Student: A lone histidine sits on a strand of this site, which also takes in a loop and a helix. The target belongs to the GIY-YIG nuclease superfamily, and the binder is a nanobody.

Target: MLKRKKRTDRTHAIYVLHVGEQFYIGVTAKTQSTIQKSVEVRFNKHVYRANSESKSWALCEAIRTYGAEAVVVTIAAIVRGKEAAHKLEREMLRELQPVLNTDMRGC

Starting design: QVQLVESGGGLVQAGGSLRLSCAASGIKSPPLYMAWYRQDPGKQRALVARIFRGGNTDYDDSVKGRFTISRDNAKNTVHLQMNSLKPEDTAVYYCNALLATPPYEYWGQGTQVTVSS

This is the structural model for those sequences.
């Protein structure tokens, strides 16, 4: 019986949420028909959490303070493979020190 | 106000070298990163190399060991040293920067690199 092969080569996006001069770095696998839609789904989850979960995380406070319409989303990289994507995410976090990435559980 | 200006493209024989430069003007703070992308006809732009504000670099696998991205801190300039060029490296190369101010993502106009066999 063949086991389902673990997907280690799935495409990922590293995205940036800009709120004024502050920013947040996130990563998502391609979960939708396009990487752009996949990032949109992740962004909508951030907005939902900010507005319904009363979290004190810096990103959530920024979204509540300025509104979802003030957030600009860019895609900084499209990377094949989960390990490679998370490696790049860690490197970007270390190099850029985004002020809105204060709790890694923030999605 | 912010402008990215590429230079250094041209025609070169296979096995040759080129050095691309991109100068950023009108910026208030160092870019979060600067990068080079390439575009083939009918395709989306693809990352070639990136250098972060802190100096760390990221390369597409197809250019590792042949291309080197570097920055000139004094002039807000990024360079791409392209060695051992192949015909498949032929493309338009674009400078890209991520800055802290809107519209955040900035692009140059592109420079043609043509590698003849």
């Amino acid at each position: 019986m063949l086991k389902r092969k673990k997907r280690t080569d799935r495409t990922h996006a590293i995205y940036v949420l800009h709120v004024g001069e502050q920013f947040y770095i996130g990563v998502t696998a391609k979960t939708q028909s396009t990487i752009q839609k996949s990032v949109e789904v992740r962004f909508n989850k951030h907005v939902y959490r900010a507005n319904s979960e009363s979290k004190s995380w810096a990103l959530c406070e920024a979204i509540r303070t300025y509104g979802a319409e003030a957030v600009v989303v860019t895609i900084a990289a499209i990377v094949r493979g989960k390990e490679a994507a998370h490696k790049l995410e860690r490197e970007m976090l270390r190099e850029l020190q985004p002020v809105l990435n204060t709790d890694m559980r923030g999605c | 106000q912010v402008q990215l200006v590429e230079s250094g493209g041209g025609l070169v024989q296979a096995g040759g070298s080129l050095r691309l430069s991109c100068a950023a003007s009108g910026i208030k703070s160092p870019p979060l990163y600067m990068a080079w992308y390439r575009q083939d006809p009918g395709k989306q732009r693809a990352l070639v190399a990136r250098i972060f504000r802190g100096g760390n670099t990221d390369y597409d696998d197809s250019v590792k060991g042949r291309f080197t991205i570097s920055r000139d801190n004094a002039k807000n300039t990024v360079h791409l040293q392209m060695n051992s060029l192949k015909p498949e490296d032929t493309a338009v190369y674009y400078c890209n920067a991520l800055l802290a101010t809107p519209p955040y993502e900035y692009w140059g106009q592109g420079t043609q690199v043509t590698v003849s066999s």

How do they meet?

Tutor: The structures are computer models, and every effect on binding is predicted from them, not measured. Numbering runs sequentially along each chain, with no antibody scheme. In the binder's CDR1, L32 rests against target F23 and L96, and Y33 against target A76. In CDR2, R50 hydrogen-bonds to the target's A76 backbone, F52 covers target L88, M92 and E95 on the helix, and N56 also meets E95. In CDR3, L98 and Y104 contact that histidine, H18, and T101 meets target E21.

Student: If F52G were the only change to the starting binder, would binding remain the same?

Tutor: No, it is predicted to decrease sharply. Glycine removes the ring lying on target L88, M92 and E95, and no reliable pose emerges. That hydrophobic contact probably anchors the binder on the helix.

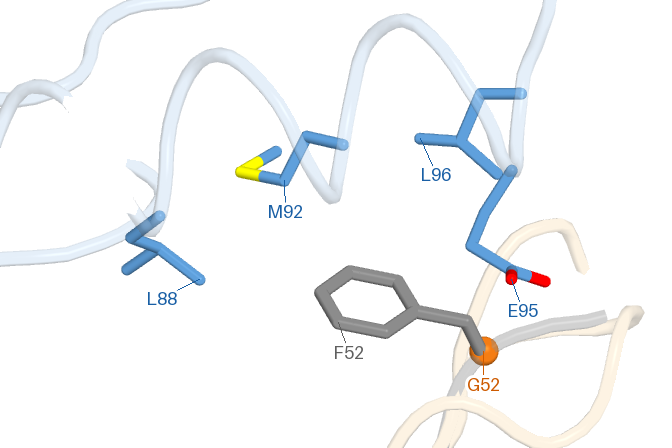
F52G is overlaid on the earlier pose, with the old side chain gray, the new residue orange and target L88, M92, E95 and L96 blue. These views use one predicted model apiece and draw its polar contacts as dashes; only those that persist from model to model count as bonds in the text.

Student: What would you expect F52N to do to binding strength?

Tutor: Probably weaken it greatly. The binder again has no convincing placement. A small polar amide seems a poor substitute for a ring against the target's leucine and methionine.

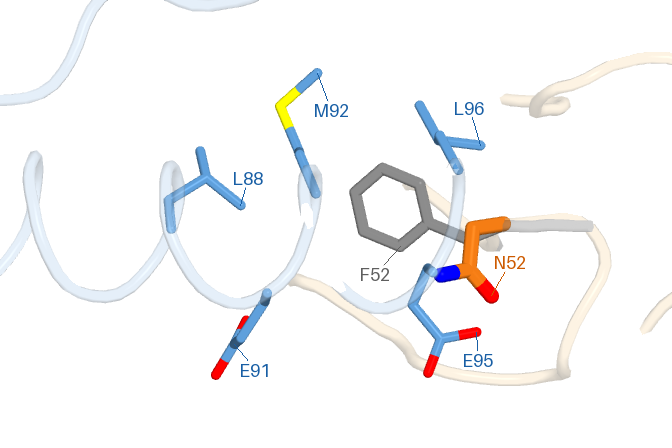
F52N is overlaid on the earlier pose beside target L88, E91, M92, E95 and L96.

Student: Does Y104R reduce the binder's affinity?

Tutor: Yes, predicted affinity decreases. The tyrosine lies against target H18 and V72 and hydrogen-bonds to the target's G20 backbone. Arginine keeps no consistent contact and the binder sits differently, suggesting that a flexible, charged chain cannot stand in for the ring.

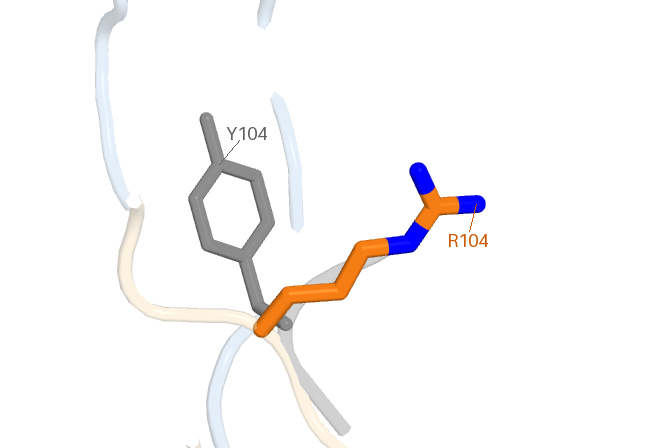
Y104R is shown with the old binder laid onto the new pose.

Student: N56Q would impair recognition of the target. True?

Tutor: Not true; modelled recognition improves greatly, and this becomes the best design so far. Both amides lean on target E95. Glutamine's extra reach may fit better, but the contacts don't explain so large a gain. Binder D58 also ends up near target E91, pairing negative charges.

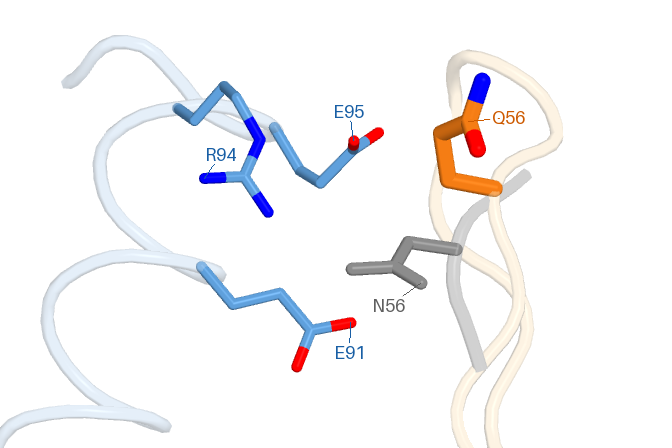
N56Q is shown with target E91, R94 and E95.

Student: True or false: compared with the best design so far, L99W changes binding very little.

Tutor: True, as predicted here. Leucine and tryptophan both merely graze target H18, so the extra bulk seems to find nothing to do. The substitution is not kept.

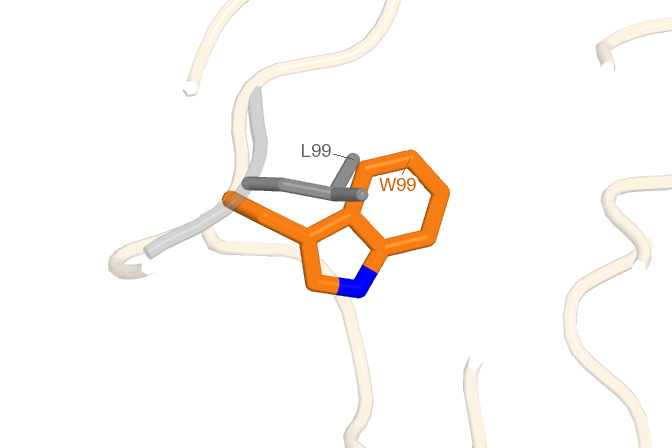
L99W is shown in close-up.

Student: Does P103K sacrifice binding strength?

Tutor: Yes, a great deal of predicted strength is lost. The proline has no lasting target contact, yet the lysine variant cannot be placed with confidence. Proline restricts the backbone, so it may hold CDR3 in shape.

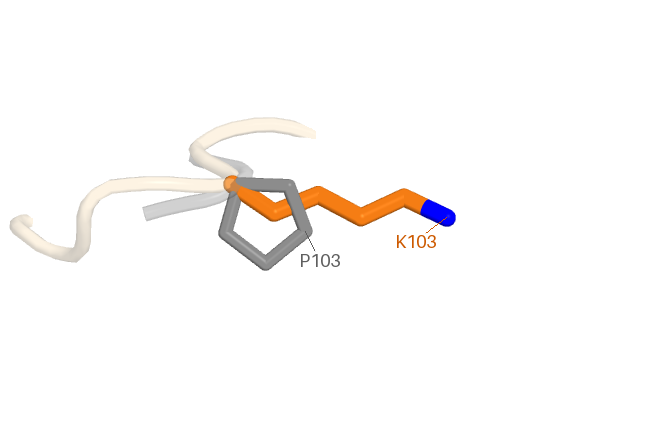
P103K is overlaid on the earlier pose.

Student: If L98Y were the only difference from the best design so far, would binding stay the same?

Tutor: No, it is expected to fall steeply. Leucine sits against target H18, whereas tyrosine leaves the pose uncertain. Perhaps the space is too tight for the larger ring.

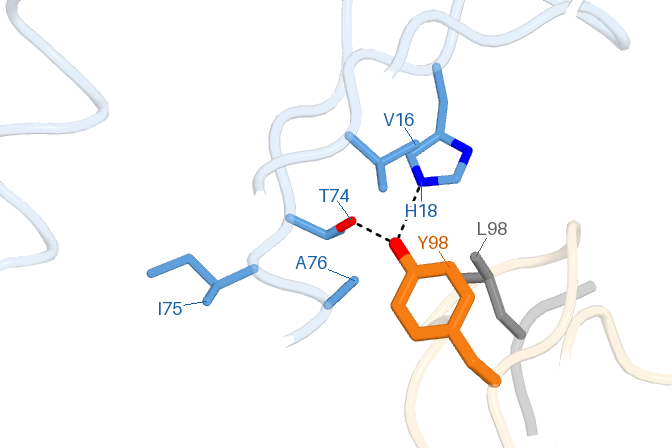
L98Y is shown with target V16, H18, T74, I75 and A76.

Student: What would you expect D58Y to do, if anything?

Tutor: Probably strengthen binding. Aspartate puts a negative charge near target E91; tyrosine instead lies against target L88 and E91, plausibly trading repulsion for packing. Binder Y33 also gains contact with target L96, although binder K64 now approaches the similarly charged target K87. This is the best design so far, carrying N56Q and D58Y.

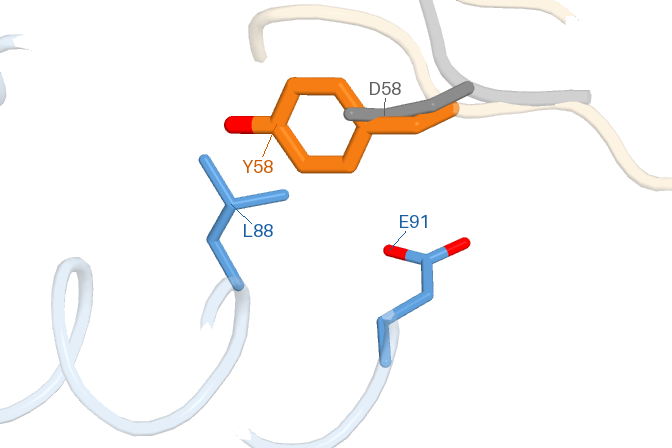
D58Y is shown with target L88 and E91.

Student: Does A100K reduce affinity for the target?

Tutor: Yes, computed affinity drops a long way. Alanine and lysine alike only brush target G20 and E21, and no salt bridge appears despite the opposite charges. The contacts leave this loss unexplained.

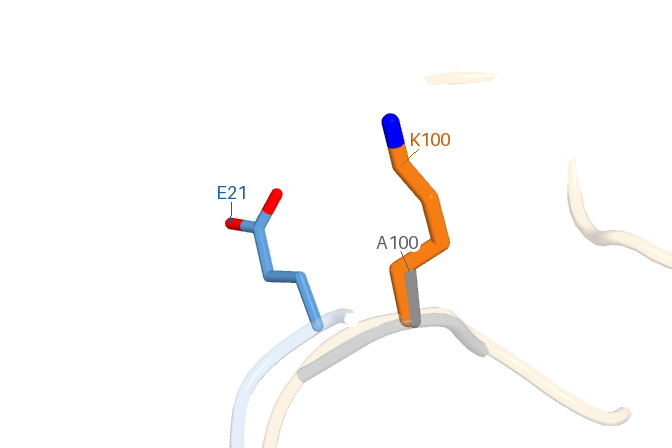
A100K is shown with target E21.

Student: Y58L would impair recognition. Is that true?

Tutor: True, predicted recognition is badly impaired. Leucine still reaches target L88 but exchanges target E91 for A77 as the pose shifts. Binder L32 and Q56 gain contacts with target L96 and L88, respectively. However, binder Y33 leaves L96, binder F52 leaves target E95, and framework Y37 loses a hydrogen bond to the target's A76 backbone. Removing the charge is apparently not enough; the ring may help set the binder's orientation.

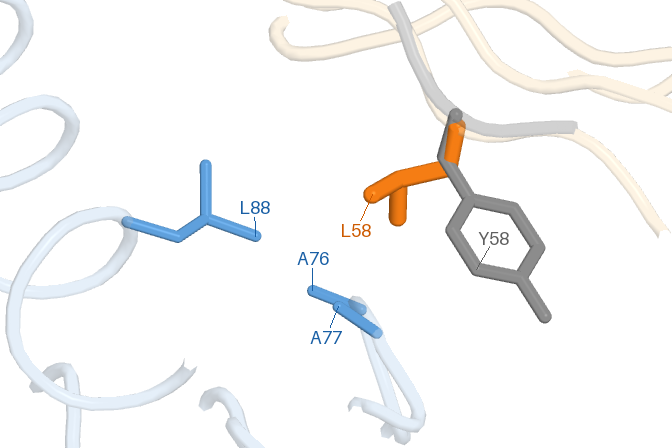
Y58L is shown with target A76, A77 and L88, the old binder laid onto the new pose.

Student: True or false: with binder Y58 in place, L98Y changes binding very little.

Tutor: False; modelled binding again deteriorates severely. Leucine's contact with target H18 gives way to an unreliable pose, so the gain in CDR2 does not seem to rescue this substitution.

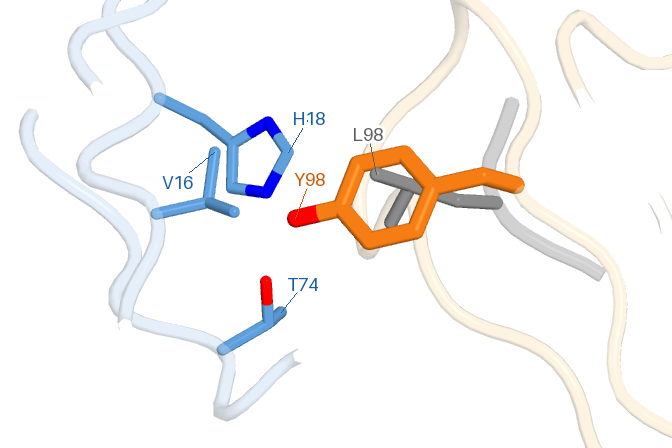
L98Y is overlaid on the earlier pose beside target V16, H18 and T74.

Student: Does L32F cost binding strength?

Tutor: Yes, the predicted cost is large. Leucine nestles against target F23, but with phenylalanine no clear binding arrangement emerges. Aromatic rings can pair well, yet this spot may lack room for another.

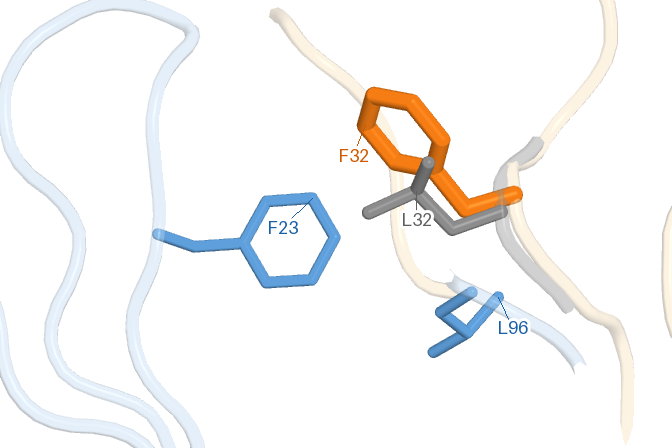
L32F is overlaid on the earlier pose beside target F23 and L96.

Student: If Q56G were the only change in this step, would binding remain the same?

Tutor: No, it is predicted to increase. Glycine only skims target E95, where glutamine made full contact, and binder Y33 loses target L96, so the contacts don't account for the gain. Glycine might let the CDR2 turn relax. The best design so far now carries G56 and Y58.

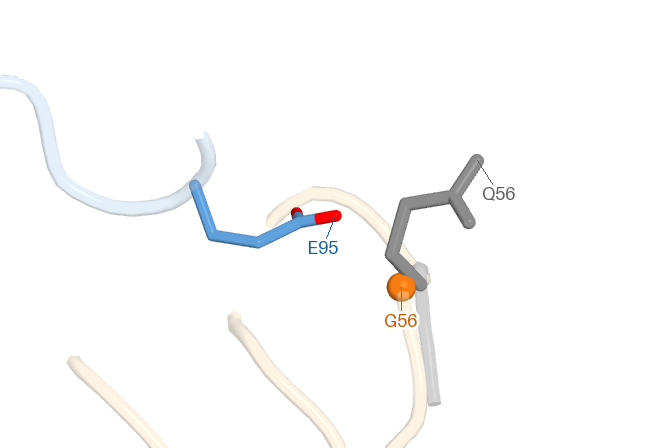
Q56G is shown with target E95.

Student: What effect on binding would you expect from F52V?

Tutor: Probably a severe weakening. Phenylalanine now spans target M92, E95 and L96, while valine reaches only E95. Binder Y33 gains target A76 and binder K64 moves away from target K87, without making up the loss. Valine is hydrophobic but seems too short.

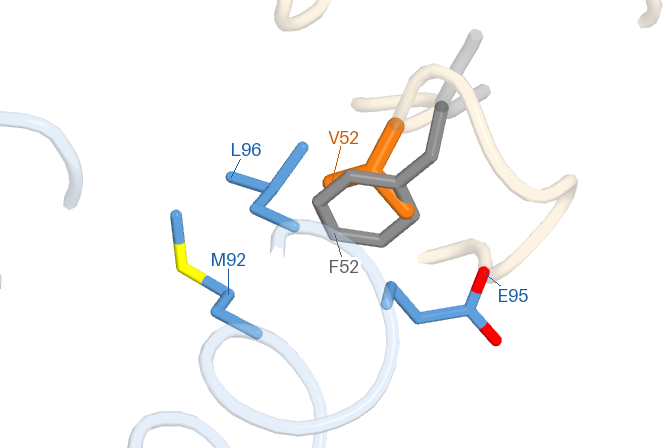
F52V is shown with target M92, E95 and L96.

Student: Does T101K lower affinity?

Tutor: No, predicted affinity seems steady. Lysine keeps threonine's contact with target E21 and adds a salt bridge to it. The cost of shedding water and fixing a flexible chain may cancel that attraction. Threonine stays.

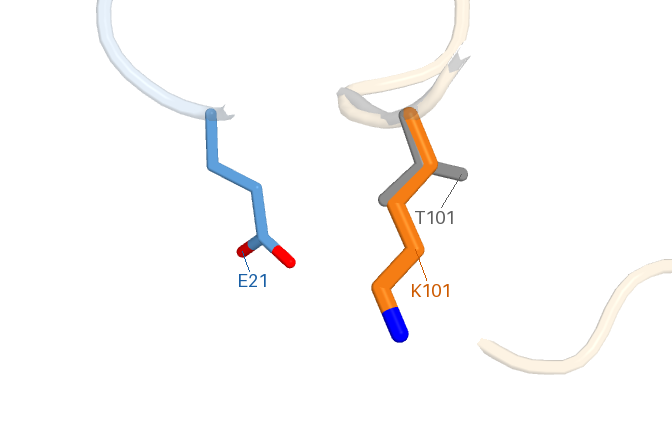
T101K is shown with target E21.

Student: Suppose I say L32S would impair recognition. True?

Tutor: True, and heavily so in the predictions. Leucine's contact with target F23 is gone, and serine hardly reaches target L96. Binder Y33 gains L96 and binder A100 gains target E21, but binder L98 and T101 lose target H18 and E21, respectively. With phenylalanine also disfavored, position 32 appears to need both leucine's size and its hydrophobicity.

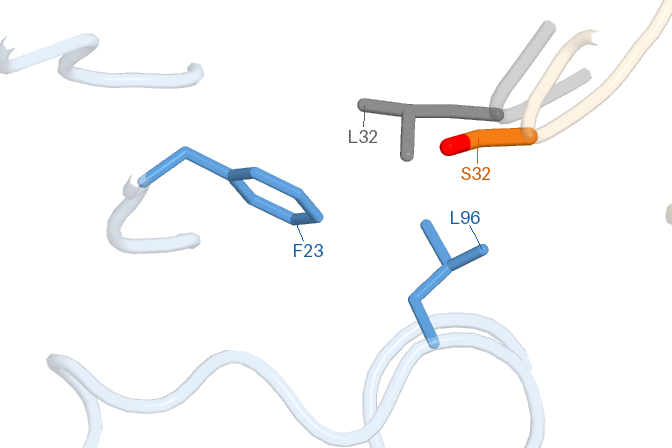
L32S is shown with target F23 and L96.

Student: True or false: F52S makes little difference to binding.

Tutor: False; computed binding deteriorates sharply. Without the ring across target M92, E95 and L96, the binder has no dependable pose. Serine is probably too small and polar for that patch.

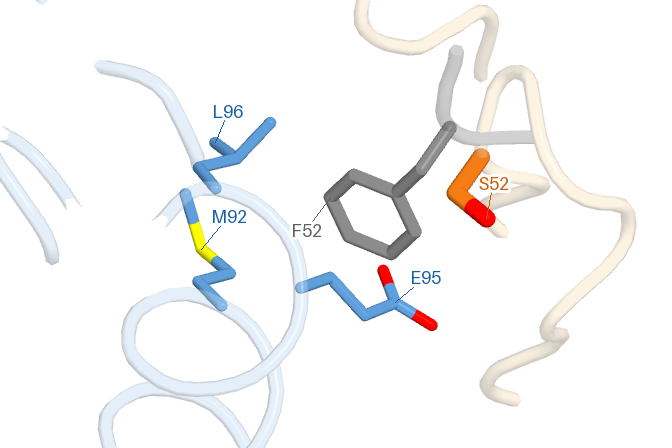
F52S is shown with target M92, E95 and L96.

Student: Does Y104F sacrifice strength?

Tutor: Yes, predicted strength falls. Phenylalanine retains target H18 and V72 but loses both the packing against target G20 and the hydrogen bond to its backbone. Only the hydroxyl differs, so that group appears to contribute.

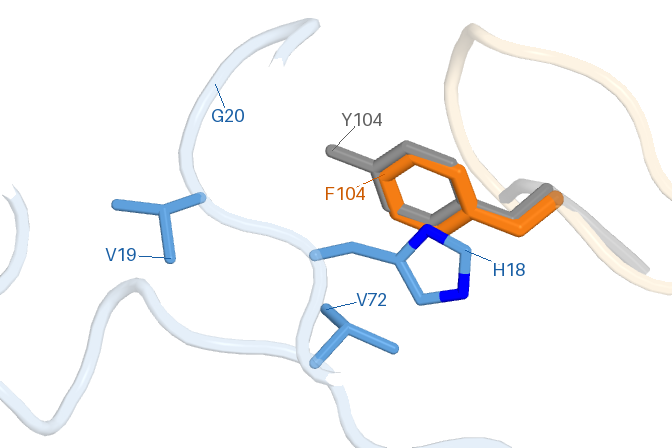
Y104F is shown with target H18, V19, G20 and V72.

Student: With F52N added to the best design so far, would binding remain the same?

Tutor: No, it is expected to decrease greatly, as in the starting design. The ring's hold on target M92, E95 and L96 gives way to an uncertain placement. Binder G56 and Y58 apparently cannot compensate.

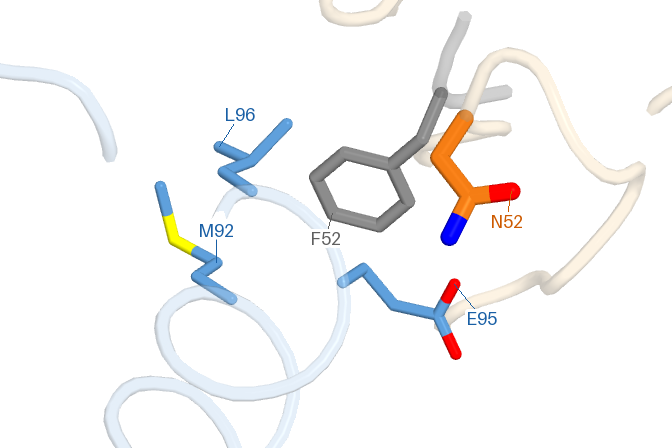
F52N is shown with target M92, E95 and L96.

Student: Which design comes out best overall?

Tutor: The one carrying D58Y and N56G, the latter reached through N56Q. It is predicted to bind far better than the start, and its interface is modelled with confidence.

Final design: QVQLVESGGGLVQAGGSLRLSCAASGIKSPPLYMAWYRQDPGKQRALVARIFRGGGTYYDDSVKGRFTISRDNAKNTVHLQMNSLKPEDTAVYYCNALLATPPYEYWGQGTQVTVSS

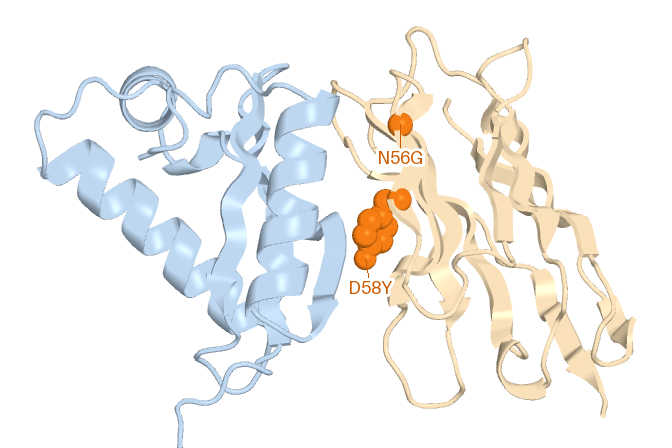
The final complex has the target in pale blue, the binder in pale orange and the changed residues, G56 and Y58, as orange spheres.

Student: So what does this target want from a binder?

Tutor: The predictions favor aromatic rings along its helix: binder F52 over target M92, E95 and L96, and binder Y58 on target L88. They favor leucines at binder 32 and 98, against target F23 and H18, and tyrosine at binder 104, meeting target H18 and V72 while hydrogen-bonding to the G20 backbone. Binder Y37 and R50 hydrogen-bond to the target's A76 backbone, though no step tests them. Glycine at binder 56 and proline at 103 are also preferred, perhaps for loop shape.

On the binder, the predictions argue against small or polar residues at 52, aspartate or leucine at 58, larger rings at 32 and 98, serine at 32, and losing the hydroxyl at 104. Positive charge in CDR3 brings no predicted benefit: it is tolerated at 101, where it forms a salt bridge, and costly at 100, 103 and 104.